Side-chain changes in a nanobody directed at GALT6

The site on Arabidopsis thaliana hydroxyproline O-galactosyltransferase GALT6 posed a mixed chemical problem: nonpolar side chains lay among charged and hydrogen-bonding groups, which are costly to bury without a partner. All structures were computed, and the effect of each change was inferred from a prediction of the interface rather than measured.

Target sequence: NIMELPCGLTLGSHITVVGKPRAAHSEKDPKISMLKEGDEAVKVSQFKLELQGLKAVEGEEPPRILHLNPRLKGDWSGKPVIEQNTCYRMQWGSAQRCEGWRSRDDEETVDGQVKCEKWARDDSITSKEEESSKAASWWLSRLIGRSKKVTVEWPFPFTVDKLFVLTLSAGLEGYHVSVDGKHVTSFPYRTGFTLEDATGLTINGDIDVHSVFAG

Starting nanobody: QLQLQESGPGLVKPSETLSLTCTVSGGSISSGGYYWGWIRQPPGKGLEWIGHIDYSGSTYYNPSLENRVTISVDTSKNQFSLKLSSVTAADTAVYYCARGRYDSWNEYLFDYRGQGTLVTVSS

Computed backbone of the complex, before any changes:
């Protein structure tokens, strides 16, 4: 699943992927599950979308300017997550993990967008950014109006066997990923890579790719 | 915190065996899901994967080196080692030990790496 980007990317460029995640399957030693010796095989459903860049050194593999890895099932946390990273000279950088709940890294923005949107339902139990979710708090929200009760921002953006439309766009400060018209993640540009250096796109894993186009 | 430290002679004579040890601290070499490996960078060239060994003792070697490479583990010392036999000047490089995790895409990529040690092959 390789697509060439002969002109690279420029500010405002976007790539659209129409795909459908496959059902989970058994894997013996999946990296994302962090299994120990003797553990049972786990069910995994994950895919990756990667932008390749220009080699830093002749003879090495092209860097992965963006590694976007939705994990529908099989992640060590037991929950669906989206992990993003770079890989340069055989070494991963610092991962950005979008786990569907707020983290310290989620406070920073990229072109005014949060790095990770929420999709987990802490609502009931926790929905409380400030642990102010005392019983009185939740019933009060229901009483004065549902405006606050909305509860869940939305479910995890990818569902097995459900067609999705993913848009990867190039902003001023980083890449922005939307699924079905809703922002999901933003990944700041990392030192040493420019948009014009993007040479191709690959998509692999538990996914049926229906269409890919660049704009 | 996980740390990897290479040790061994910095000078090896041609035709002899290069031997390096990596001491792992801040984590167990026996943990499942990880492999422990060696990479090197000859002067003026890119990084080259040498091989790795997982917790079960299975080894995987770069085909260009496989007849000269042995990677082994000593769990009691939390160490793993590299032996590269019949060295020549072409084996002069900075050698790094590293940890990686298997992935579903059969890629040999690492998330932690030692500082590296220069090994020179010279008379």
């Amino acid at each position: 699943n390789i697509m060439e980007l002969p002109c690279g990317l420029t500010l405002g460029s976007h790539i659209t992927v129409v795909g459908k995640p496959r059902a989970a399957h058994s894997e013996k030693d999946p990296k994302i599950s962090m299994l120990k010796e003797g553990d049972e095989a786990v069910k995994v459903s994950q895919f990756k979308l990667e932008l390749q860049g220009l080699k830093a050194v002749e003879g090495e593999e092209p860097p992965r300017i963006l590694h976007l890895n939705p994990r529908l099932k099989g992640d060590w946390s037991g929950k669906p997550v989206i992990e993003q990273n770079t890989c340069y000279r055989m070494q991963w950088g610092s991962a950005q993990r979008c786990e569907g709940w707020r983290s310290r890294d989620d406070e920073e923005t990229v072109d005014g967008q949060v790095k990770c949107e929420k999709w987990a339902r802490d609502d009931s139990i926790t929905s409380k950014e400030e642990e102010s979710s005392k019983a009185a708090s939740w019933w009060l929200s229901r009483l004065i109006g549902r405006s606050k009760k909305v509860t869940v921002e939305w479910p995890f953006p990818f569902t097995v066997d459900k067609l999705f439309v993913l848009t990867l766009s190039a902003g001023l400060e980083g890449y922005h990923v939307s699924v079905d018209g809703k922002h999901v993640t933003s990944f700041p540009y990392r030192t040493g890579f420019t948009l014009e250096d993007a040479t191709g796109l690959t998509i692999n894993g538990d996914i049926d790719v229906h269409s890919v186009f660049a704009g | 915190q996980l740390q990897l430290q290479e040790s061994g002679p910095g000078l090896v004579k041609p035709s002899e065996t290069l031997s390096l040890t990596c001491t792992v601290s801040g984590g167990s070499i026996s943990s499942g899901g990880y492999y422990w490996g060696w990479i090197r960078q000859p002067p003026g060239k890119g990084l080259e994967w040498i091989g790795h060994i997982d917790y079960s003792g299975s080894t995987y070697y770069n085909p260009s080196l496989e007849n000269r490479v042995t990677i082994s583990v000593d769990t009691s010392k939390n160490q793993f080692s590299l032996k590269l036999s019949s060295v020549t000047a072409a084996d002069t490089a900075v050698y790094y030990c590293a940890r990686g995790r298997y992935d579903s895409w059969n890629e040999y990529l690492f998330d932690y790496r030692g500082q590296g040690t220069l090994v020179t092959v010279s008379s």

Numbering ran sequentially along each chain, not by an antibody scheme. In the starting model, the binder's third complementarity-determining region (CDR3) supplied much of the interface. Its W105 lay against target Q46, F47, K48 and G205, E107 formed salt bridges with target K48 and R64, and L109 and F110 engaged target M90 and W92. Binder framework residues I39 and W49 also rested on target M90.

(1) Following S104E and Y108V, the nanobody was predicted to bind far less tightly than the starting design, which remained the incumbent. Binder S104 had hydrogen-bonded to target Q46, while Y108 had only grazed target M90. The candidate could not be placed reliably, so its contacts offered no explanation.

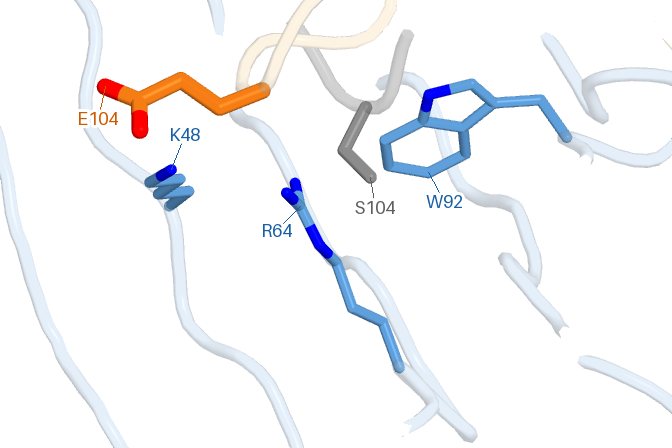
S104E near target K48, R64 and W92, with the old binder overlaid on the new pose (old side chain gray, new orange, target residues blue). Dashes in these pictures mark polar contacts in a single prediction; the text follows the consensus of the predictions, so the two can differ.

(2) The pair S104T and N106K was evaluated next and gave a tighter predicted binder, which became the incumbent. T104 kept the hydrogen bond to target Q46 and added packing against target I32 and V44, plausibly through its extra methyl group. K106 merely brushed target E27 and D29, whereas asparagine had made no steady contact. The contacts pointed to threonine, although neither change was isolated.

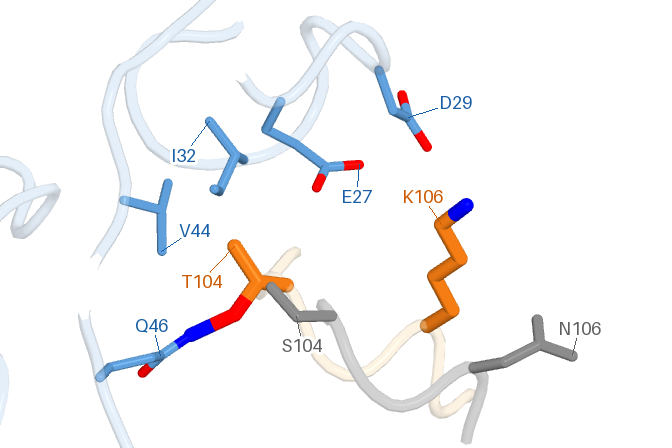
S104T and N106K with target E27, D29, I32, V44 and Q46.

(3) Incorporating Y60L, E107W and F110T sharply reduced predicted affinity. In CDR2, Y60 had packed against target K31 and hydrogen-bonded to it. E107 had paired with target K48 and R64, and F110 had covered target M90. No dependable pose emerged. Losing the carboxylate beside two basic residues was a plausible cause, inseparable from the loss of two aromatic rings.

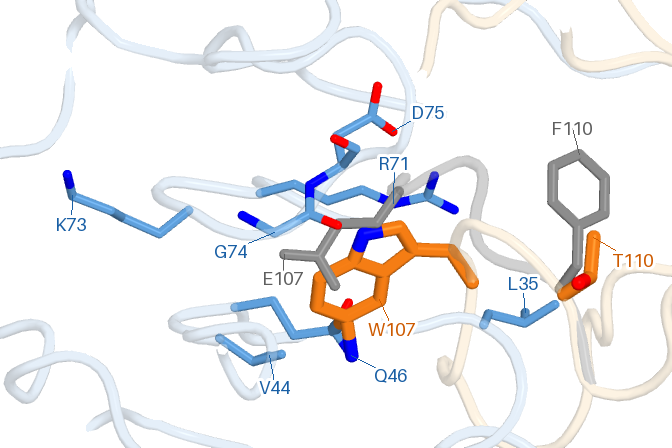
E107W and F110T near target L35, V44, Q46 and R71, with the old binder overlaid on the new pose.

(4) Given Y102R, K106N and F110M, the candidate was expected to fall far short of the incumbent in binding. Position 102 exchanged packing on target K31 and L35 for M34, and N106 settled against target K31. M110 kept the backbone hydrogen bonds to target M90 and W92. The pose nevertheless shifted, separating binder I39 and W49 from target M90 and binder Q41 from target R89, which may have accounted for the decline.

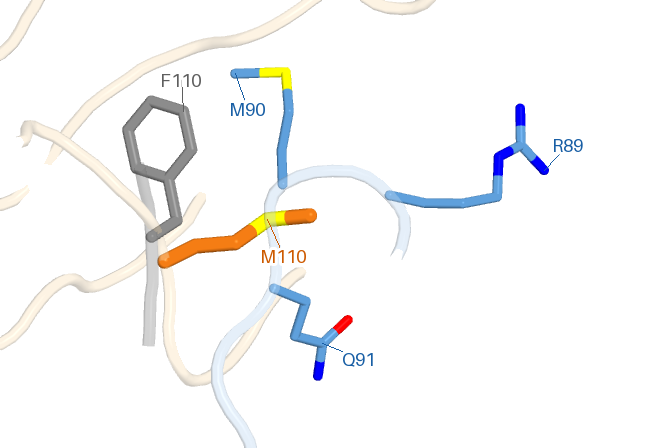
F110M with target R89, M90 and Q91.

(5) The prediction for T104A, K106N and Y108V was stronger binding, and all three were carried forward. A104 retained contact with target I32 but gave up target V44 and the Q46 hydrogen bond. N106 lightly touched target K31 instead of E27 and D29, and V108, like tyrosine, skimmed target M90. These contacts did not explain the gain, but suggested that a hydroxyl at 104 was dispensable.

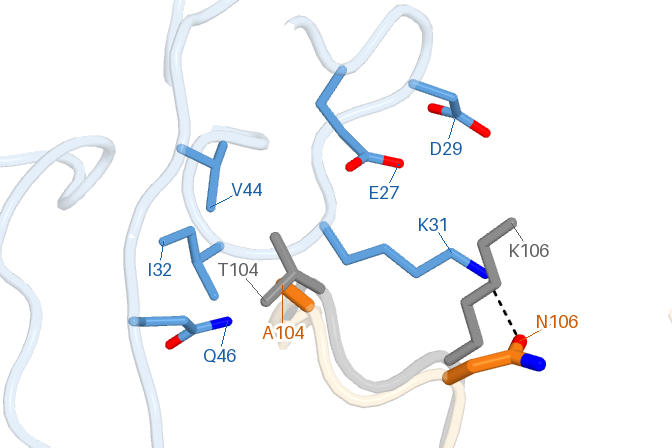
T104A and K106N with target E27, D29, K31, I32, V44 and Q46.

(6) Following A104S and V108K, modelled binding was less tight than the incumbent's. Serine lost alanine's contact with target I32, while K108 stayed at the fringe of target M90. Binder W105 also lost packing on target N204 and G205, as did F110 on target M90, suggesting a less well seated loop.

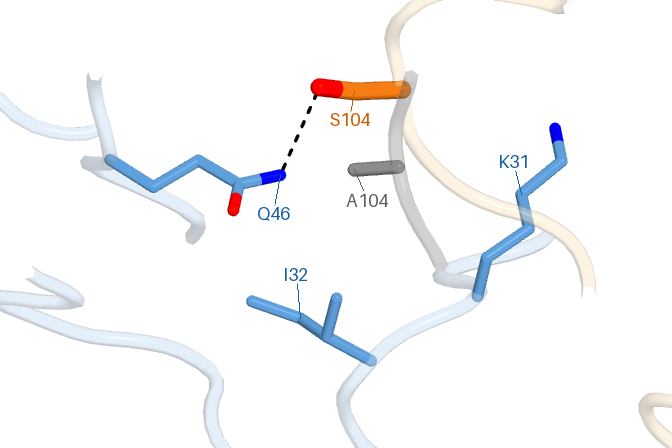
A104S with target K31, I32 and Q46.

(7) Evaluation of Y102T, D103Y and A104S gave a much looser predicted binder. Y102 had lain against target K31 and M34, and A104 against target I32, but their replacements made only glancing contacts. Y103 packed against target R71 and W76, whereas aspartate had hardly touched the target. This apparently failed to offset the losses, which included the packing of binder F110 on target M90.

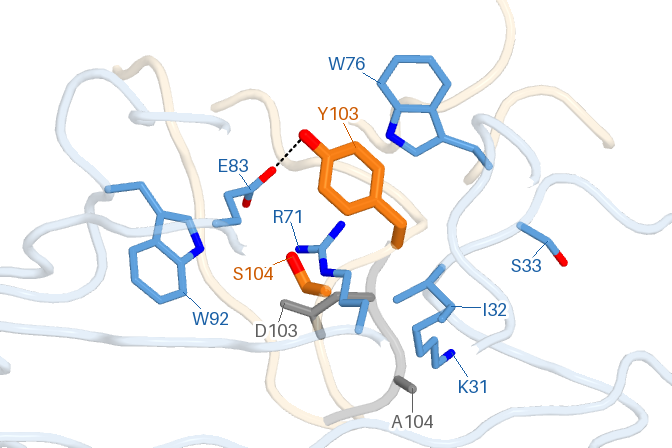
D103Y and A104S with target K31, I32, R71, W76 and W92.

(8) Incorporating G100T and A104S lowered computed affinity. Neither residue at 100 steadily touched the target, and S104 traded packing on target I32 for a hydrogen bond to Q46. Despite some new packing elsewhere, binder I39, W105 and R113 lost contacts with target M90, N204 and Q91, respectively. Binder R101 also approached target R71, a potentially repulsive pairing.

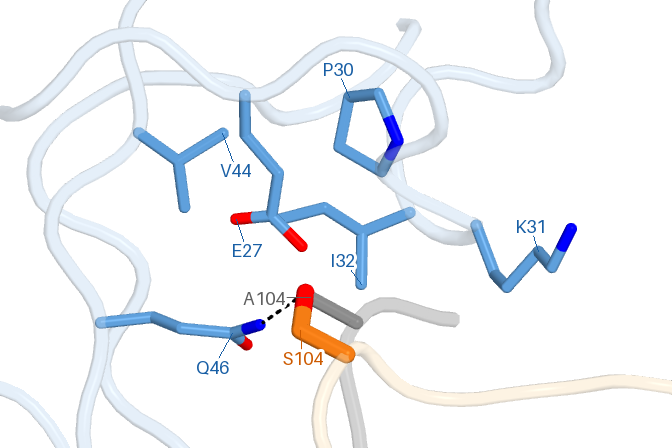
A104S with target K31, I32, V44 and Q46.

(9) Given A104F alone, the candidate was expected to surpass the incumbent in binding, and it took that place. Alanine had reached only target I32, whereas the phenyl ring lay against target E27, I32, V42 and V44. The backbone of binder D103 also gained a hydrogen bond to target Q46. The ring probably helped by burying a largely nonpolar patch while the neighbouring backbone satisfied the glutamine.

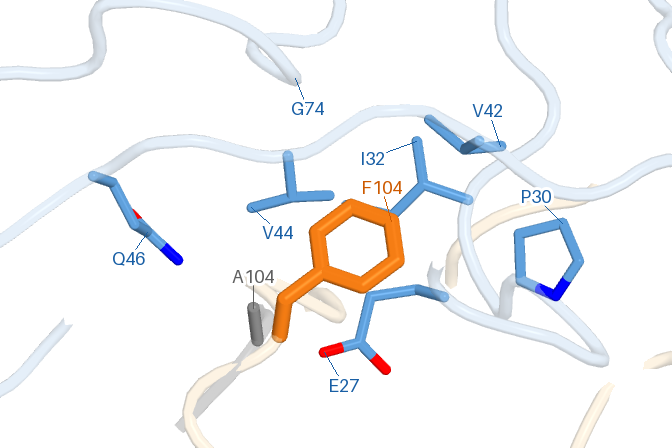
A104F with target E27, I32, V42, V44 and Q46.

(10) The prediction for H52S and F104S was weaker binding. Position 52, in CDR2, had no steady target contact before or after. S104 hydrogen-bonded to target Q46, but the ring's packing disappeared, along with the D103 backbone bond and the contact of binder R101 with target W76. The serine bond appeared to be insufficient compensation.

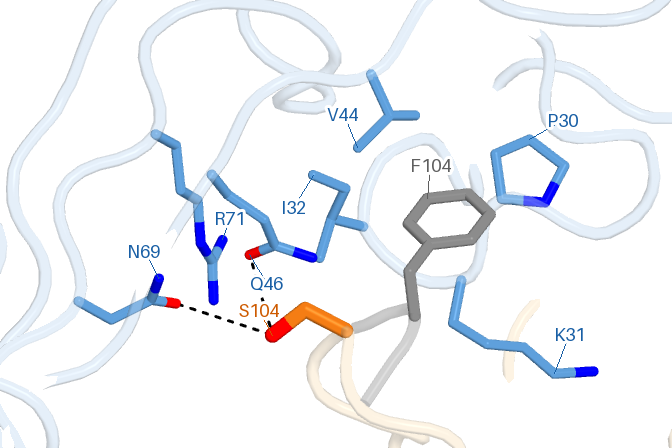
F104S with target I32, V44, Q46 and N69.

(11) Following G100Y and F104S, the nanobody was predicted to bind much less tightly. Neither new residue held a steady target contact, and the pose moved, drawing binder I39 and W49 off target M90. Replacing a flexible, non-contacting glycine may have distorted CDR3 and compounded the loss of the ring.

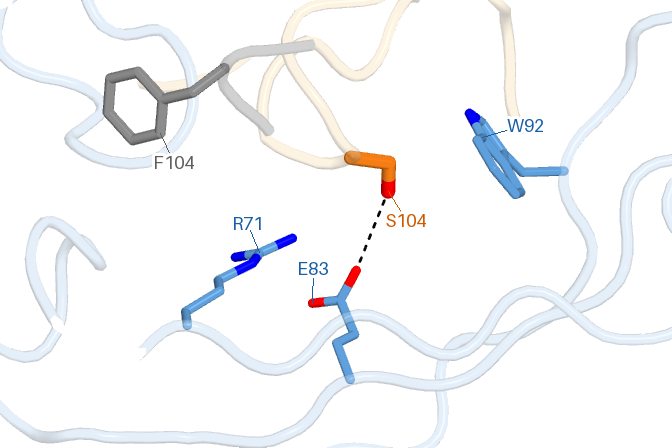
F104S near target R71, E83 and W92, with the old binder overlaid on the new pose.

(12) When R101Y and F104S were evaluated, the result was a far looser binder in the model. Position 101 exchanged packing on target W76 for a hydrogen bond to target K31. In a shifted pose, residue 104 left the nonpolar patch and bonded through its backbone to target R64. Both former side chains may have helped to position the loop.

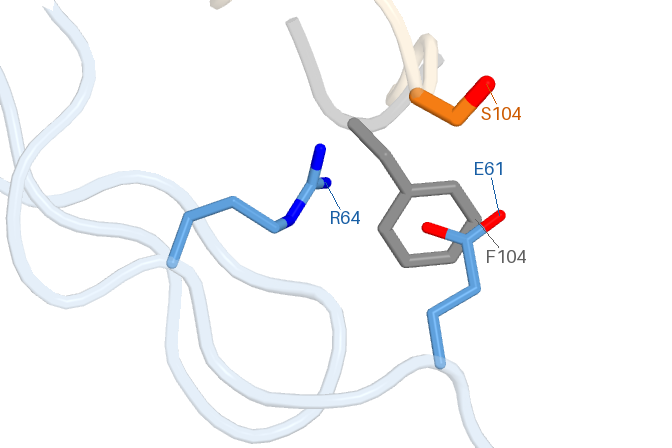
F104S near target E61 and R64, with the old binder overlaid on the new pose.

(13) Incorporating D103E and F104P greatly reduced predicted affinity. Position 103 lost its backbone bond to target Q46 and engaged target W92, while P104 rested on target Q46 instead of the nonpolar patch. Binder R101 left target W76 for a salt bridge with target E83, close to the like charge of target R71. Proline's constrained backbone may have contributed to this rearrangement.

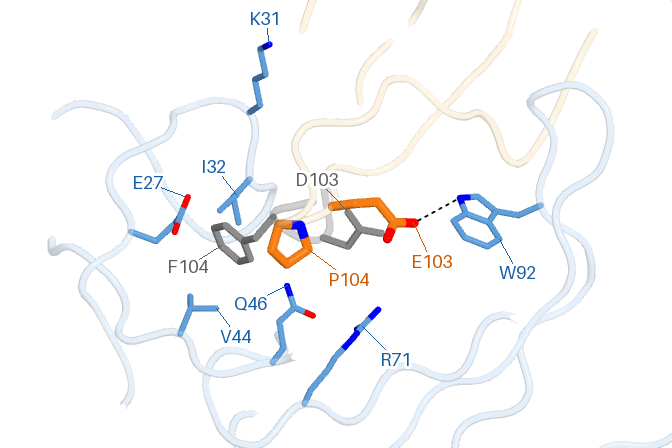
F104P and D103E with target I32, V44, Q46, R71 and W92.

(14) Given G100D and F104S, binding was expected to fall far below the incumbent's. D100, like glycine, found no steady partner, and S104 kept only a faint contact with target E27. As the pose shifted, binder I39 and W49 lost target M90, and R101 lost target W76. As in candidate 11, altered loop geometry may have added to the lost packing.

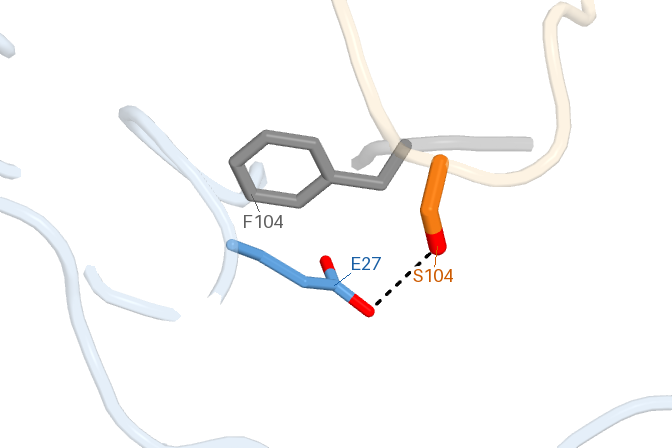
F104S near target E27, with the old binder overlaid on the new pose.

Candidate 9 was the best overall. It differed from the start by S104F and Y108V, had a confidently modelled interface, and was predicted to bind far better.

Final nanobody: QLQLQESGPGLVKPSETLSLTCTVSGGSISSGGYYWGWIRQPPGKGLEWIGHIDYSGSTYYNPSLENRVTISVDTSKNQFSLKLSSVTAADTAVYYCARGRYDFWNEVLFDYRGQGTLVTVSS

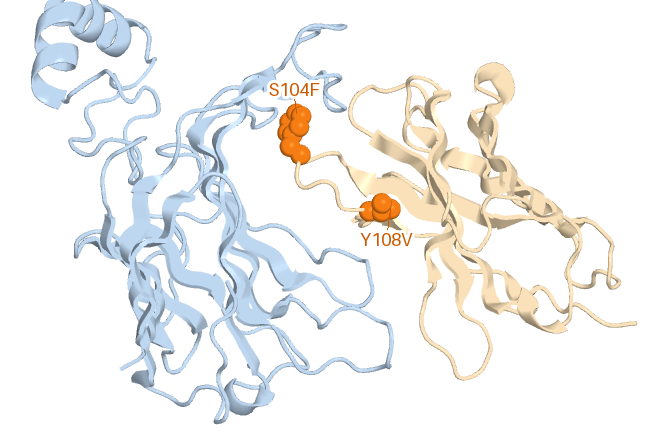
The final complex, with the target pale blue, the binder pale orange and the side chains that differ from the start as orange spheres.

The predictions favored a large nonpolar side chain, phenylalanine among those tried, at binder position 104 over target I32, V42 and V44. The favored interface also retained aromatic W105 against target Q46 to K48, acidic E107 beside target K48 and R64, Y102 against target K31 and I32, and R101 on target W76. Hydrophobic binder residues I39, W49, L109 and F110 surrounded target M90, although none of these retained residues was tested alone. The predictions disfavored candidates that exchanged F104 for serine or proline, replaced G100, or removed the side chains at 101, 102, 107 or 110, with the caveat that each such change came with others.